Side-chain preferences of an antibody Fv against a chemoreceptor zinc-binding domain

Target sequence: MISFSNYMVQHVLYINGIQKCLKQHTEFNHKKPTECAFGKMFYADIKPKLDAFPKNKQDVIHELEQTHTAFHNAALRISHDNPDIEAAKQDAWLYSSKLINLLNGLEKM

Starting Fv: VH: QVQLVQSGAEVKKPGASVKVSCKGSGYNFARYFIHWVRQAPGQRLEWIGEIQAYLGLKYYNQKFKGRVTLTVDISASTAYMELSSLRSEDTAVYYCARGSLIGLLPAGLAVWGQGTLVTVSS VL: DVVMTQSPLSLPVTPGEPASISCRSSQSSILSFLLNNLNWYLQKPGQSPQLLIYGISDRASGVPDRFSGSGSGTDFTLKISRVEAEDVGVYYCMQNLFSSATFGQGTKVEIK

The target was a chemoreceptor zinc-binding domain-containing protein from Methylococcaceae. Its site comprised two helical stretches, Met8 to Gln19 and Ala87 to Asn101. Heavy-chain CDR-H1 and CDR-H2 lay against the second, light-chain CDR-L1 covered the first, CDR-H3 bridged both, and CDR-L3 sat near target Trp93. Residues are numbered sequentially along each chain. All structures and binding outcomes were computed, and none was checked by experiment.

1. Versus the starting Fv, light-chain I30P was predicted to bind about equally well. Ile30 in CDR-L1 had rested against target Val9, which proline only grazed, and heavy-chain Leu104 lost contact with target Ala92 and Trp93. These losses apparently cost little, and the starting Fv remained the working design.

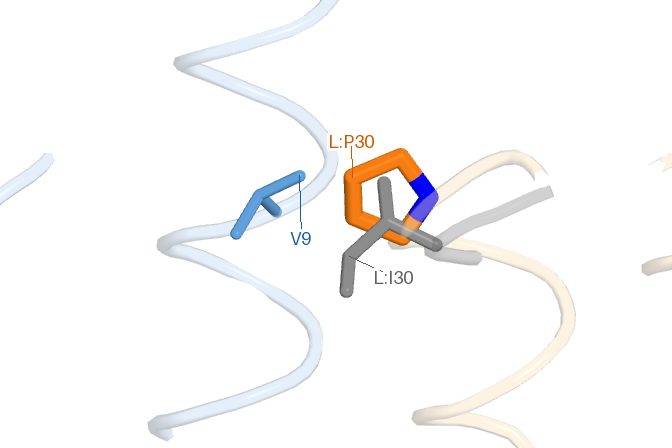
Light-chain I30P beside target Val9, with the old side chain in gray, the new one in orange and the target in blue. These views use one predicted model apiece and draw its polar contacts as dashes; the text counts only contacts that most of the models share.

2. After light-chain S99G, predicted binding improved. This CDR-L3 serine had only brushed target Asn101 and Asn104, and glycine made no lasting contact. The contacts did not explain the gain, although glycine may have allowed the loop a more favorable backbone conformation. The mutation entered the working design.

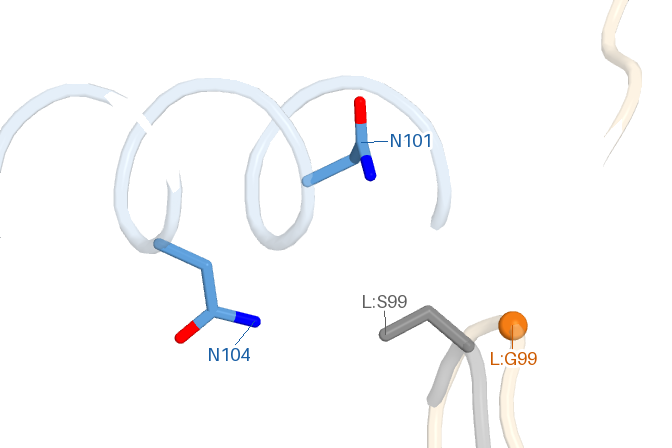
Light-chain S99G with target Asn101 and Asn104.

3. Heavy-chain P106N rendered the Fv a weaker binder in the model. Pro106 in CDR-H3 had lain against target Trp93, whereas asparagine scarcely reached target Gln19. The Fv shifted, gaining some contacts but losing the packing of heavy-chain Arg31 and Tyr32 against target Gln90. Proline probably both stiffened the loop and offered the indole a nonpolar face, and it was retained.

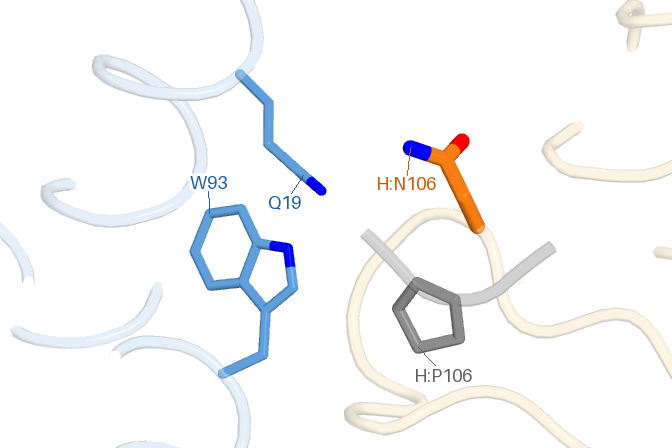
Heavy-chain P106N with target Gln19 and Trp93.

4. Heavy-chain Q52N raised the computed affinity. Both amides contacted target Leu94 from CDR-H2, and heavy-chain Leu101 now also reached target Lys89. Asparagine offers the same polar group on a shorter side chain, which may have fitted more easily beside the helix. This variant became the working design.

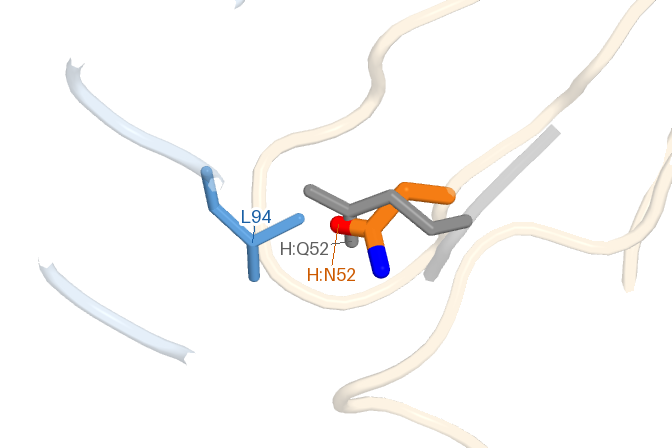
Heavy-chain Q52N beside target Leu94.

5. Versus the working design, heavy-chain L101P with light-chain L31N was predicted to bind far worse. The CDR-H3 leucine had contacted target Lys89, Gln90 and Trp93, and the CDR-L1 leucine target Met8 and Val12. The variant could not be placed reliably, so its contacts were unknown. Loss of hydrophobic packing or distortion by proline could have contributed, but neither mutation could be singled out. Both were discarded.

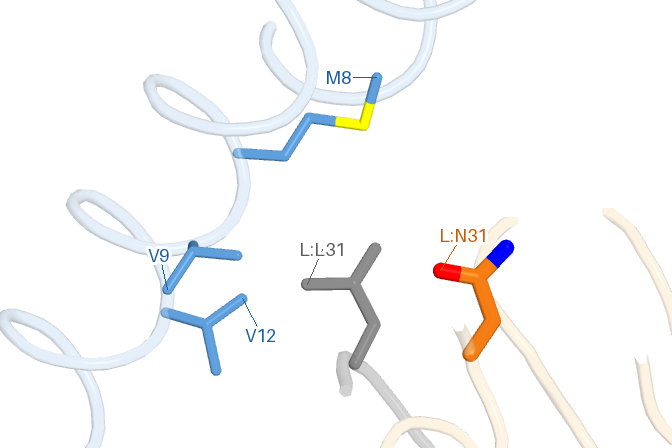
Light-chain L31N, superimposed on the earlier design's pose, with target Met8, Val9 and Val12.

6. After heavy-chain G99L and I102V, both in CDR-H3, modelled binding improved. Leu99 lightly touched target Trp93, where glycine had made no stable contact. Val102 kept the hydrogen bond to target Gln19, a backbone interaction that needs no particular side chain. Heavy-chain Leu105 gained target Ile15, while heavy-chain Leu101 released target Lys89. The loop may have settled more favorably, though the benefit could not be assigned to either mutation alone. Both were carried forward.

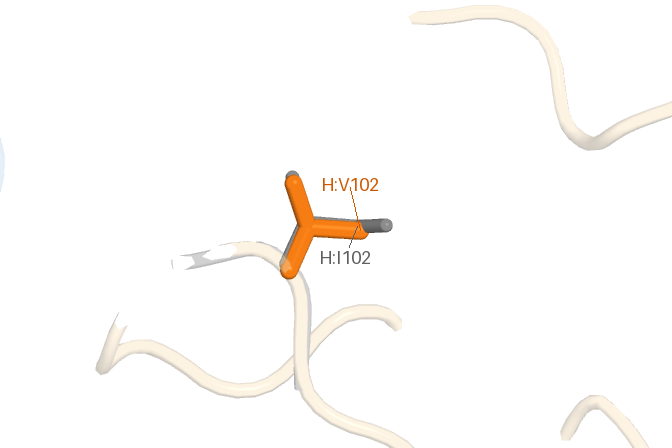
Heavy-chain I102V, with no target residue near enough to be drawn.

7. Heavy-chain K58I left predicted binding essentially unchanged. Neither lysine nor isoleucine at this CDR-H2 position engaged the target steadily, which probably explained the indifference to charge. Light-chain Leu31 lost contact with target Val9 at no evident cost. The mutation was not adopted.

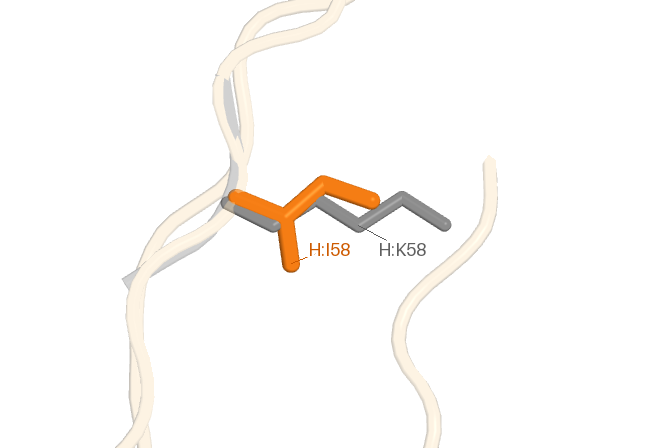
Heavy-chain K58I, with no target residue within drawing distance.

8. Heavy-chain L101V sharply lowered the expected affinity. Leucine had spanned target Gln90 and Trp93, but valine reached only Trp93. Although heavy-chain Leu99 now packed against that tryptophan, heavy-chain Arg31 lost its packing with target Gln90 and Asp91, and heavy-chain Leu105 left target Ile15. Hydrophobicity alone thus seemed insufficient without leucine's length and shape. Leucine was kept.

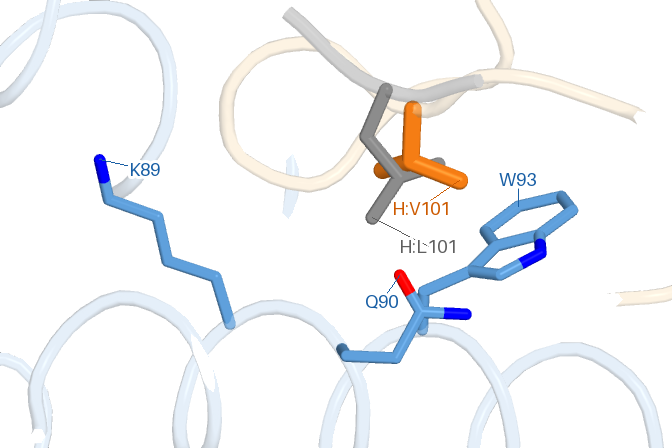
Heavy-chain L101V with target Lys89, Gln90 and Trp93.

9. Versus the working design, heavy-chain N52R was predicted to bind far worse. Arginine still met target Leu94, but heavy-chain Arg31 and Leu105 lost the same packing as in the preceding variant. Asparagine thus ranked above both glutamine and arginine, suggesting limited room, with positive charge a possible further penalty. Asn52 stayed.

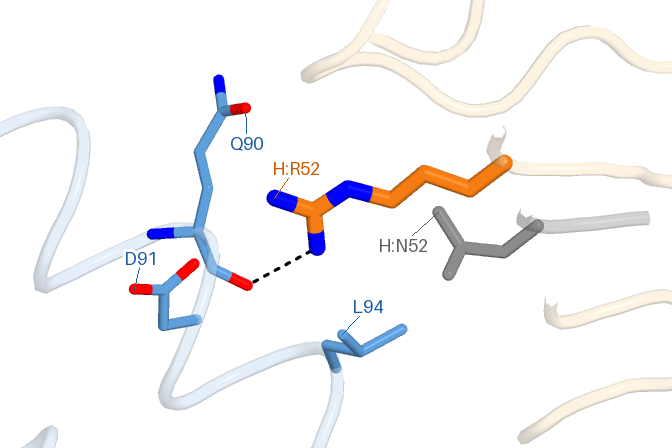
Heavy-chain N52R with target Gln90, Asp91 and Leu94.

10. After heavy-chain L99E and light-chain I30L, computed binding remained comparable. Glutamate replaced a glancing contact with target Trp93 by a hydrogen bond, while light-chain Leu30 lay against target Val9 as isoleucine had. Unless the two effects cancelled, heavy-chain position 99 did not require a hydrophobic residue. The working design was unchanged.

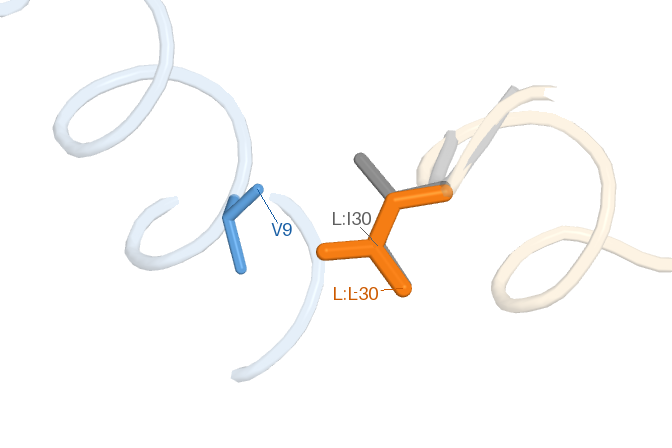
Light-chain I30L beside target Val9.

11. Heavy-chain R31K with light-chain L35K made the Fv a weaker predicted binder. In CDR-H1, lysine preserved the salt bridge to target Asp91 and the packing against target Gln90, adding a backbone hydrogen bond to the latter. In CDR-L1, lysine gave up leucine's contact with target Val12, and light-chain Leu31 and Leu34 lost packing across target Val9, Val12 and Leu13. Despite new contacts nearby, a charge beside this hydrophobic patch seemed the likelier cause, although the mutations were not tested separately. Neither was kept.

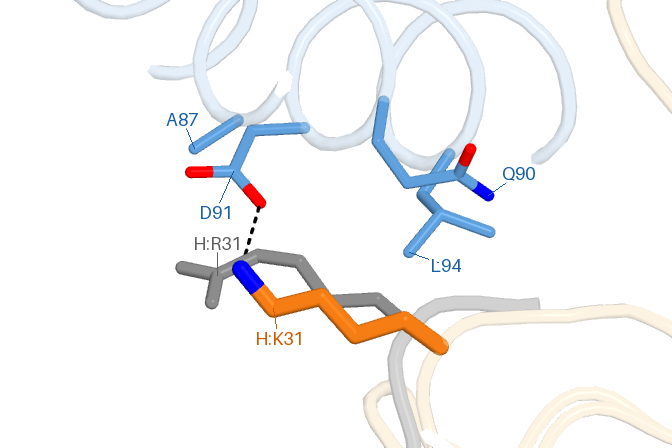
Heavy-chain R31K with target Ala87, Gln90, Asp91 and Leu94.

12. Light-chain F98N left the expected affinity about the same. The CDR-L3 phenylalanine had contacted target Val12, Trp93, Ser97 and Ile100. Asparagine kept the last two and hydrogen-bonded to both the backbone and side chain of Ser97. Heavy-chain Tyr32 and Tyr59 gained hydrogen bonds to target Gln90 and Ser97, respectively, while CDR-L1 lost some packing. Polar gains appeared to offset nonpolar losses, and the working design retained phenylalanine.

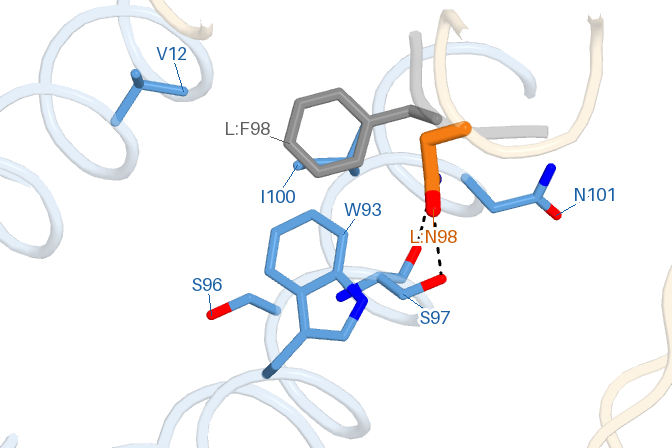
Light-chain F98N among target residues including Val12, Trp93, Ser97 and Ile100.

13. Versus the working design, heavy-chain L55F was predicted to bind far worse. Phenylalanine kept the CDR-H2 leucine's contacts with target Leu94 and Tyr95 and added target Lys98. However, heavy-chain Phe33 and Asn52 lost target Leu94, and heavy-chain Arg31 packed against that leucine instead of target Asp91. The larger ring probably displaced its neighbors, and it was rejected.

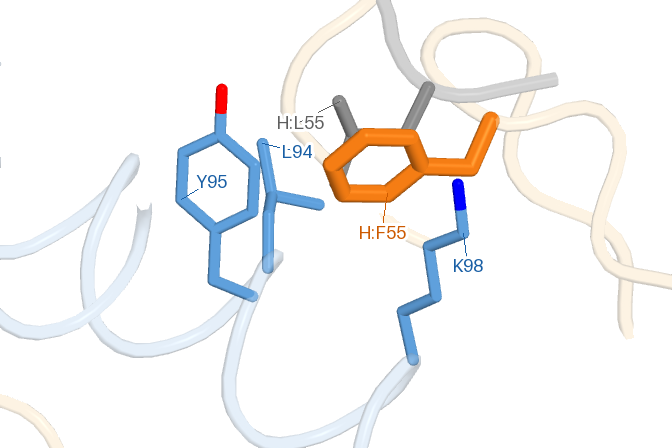
Heavy-chain L55F with target Leu94, Tyr95 and Lys98.

14. After heavy-chain F33W, modelled binding deteriorated. Phenylalanine in CDR-H1 had covered target Leu94 and Ser97, whereas tryptophan met only Leu94. The bulkier indole may have been unable to lie as closely along the helix. Phe33 was retained.

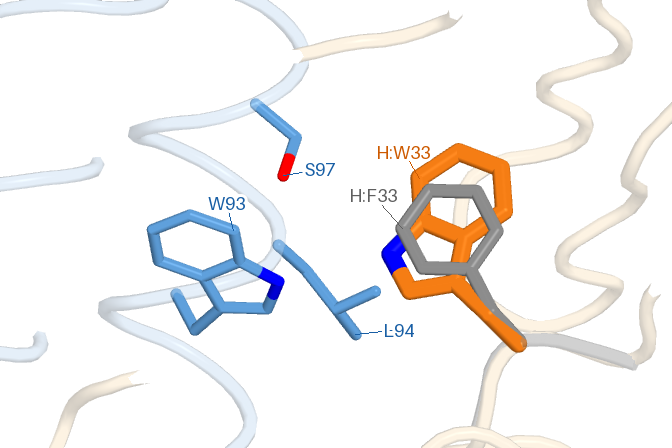
Heavy-chain F33W with target Trp93, Leu94 and Ser97.

15. Heavy-chain R31L rendered the Fv less potent in predicted binding. Leucine contacted target Ala87 and Gln90 but could not reproduce arginine's salt bridge to target Asp91. Nonpolar contact was apparently a poor substitute for that charge pair, and arginine was kept.

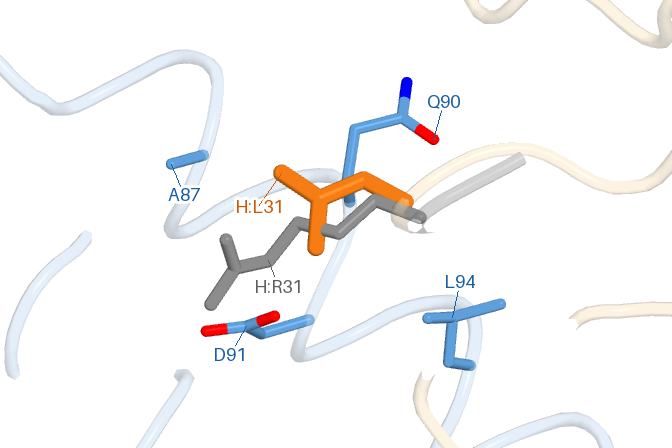
Heavy-chain R31L with target Ala87, Gln90, Asp91 and Leu94.

The best design overall was variant 6, which carried light-chain S99G and heavy-chain Q52N, G99L and I102V. It was predicted to bind far better than the starting Fv, through a confidently modelled interface.

Final Fv: VH: QVQLVQSGAEVKKPGASVKVSCKGSGYNFARYFIHWVRQAPGQRLEWIGEINAYLGLKYYNQKFKGRVTLTVDISASTAYMELSSLRSEDTAVYYCARLSLVGLLPAGLAVWGQGTLVTVSS VL: DVVMTQSPLSLPVTPGEPASISCRSSQSSILSFLLNNLNWYLQKPGQSPQLLIYGISDRASGVPDRFSGSGSGTDFTLKISRVEAEDVGVYYCMQNLFGSATFGQGTKVEIK

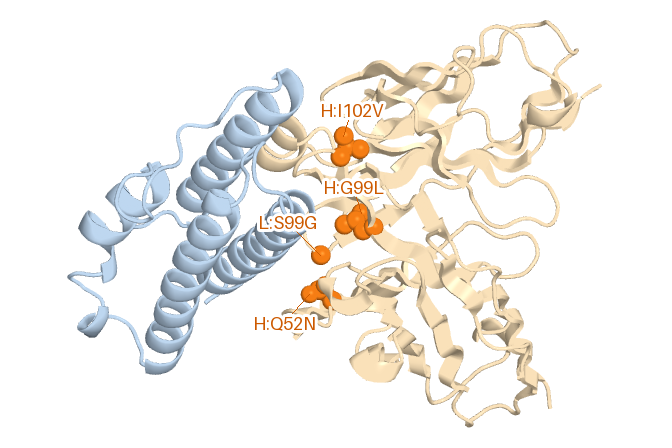
The final complex, with the target in pale blue, the Fv in pale orange and side chains differing from the start as orange spheres.

Taken together, the predictions favored closely fitted side chains around target Gln90, Trp93 and Leu94. On the heavy chain, these were leucine at 101 and 55, proline at 106, phenylalanine at 33 and a short amide at 52, with arginine at 31 to pair with target Asp91. The other helix was held by nonpolar residues, with heavy-chain Leu104 and Leu105 at target Ile15 and light-chain Leu31, Leu34 and Leu35 around target Val12, supported by backbone hydrogen bonds to target Asn16 and Gln19. Light-chain Gly99 was also favored, as were heavy-chain Leu99 and Val102 in combination.

Light-chain positions 30 and 98 and heavy-chain positions 58 and 99 tolerated different chemistry. The predictions argued against adding bulk at heavy-chain 33, 52 or 55, shortening heavy-chain Leu101, replacing heavy-chain Pro106 with a polar residue, removing the salt bridge and, less certainly, placing a charge beside target Val12.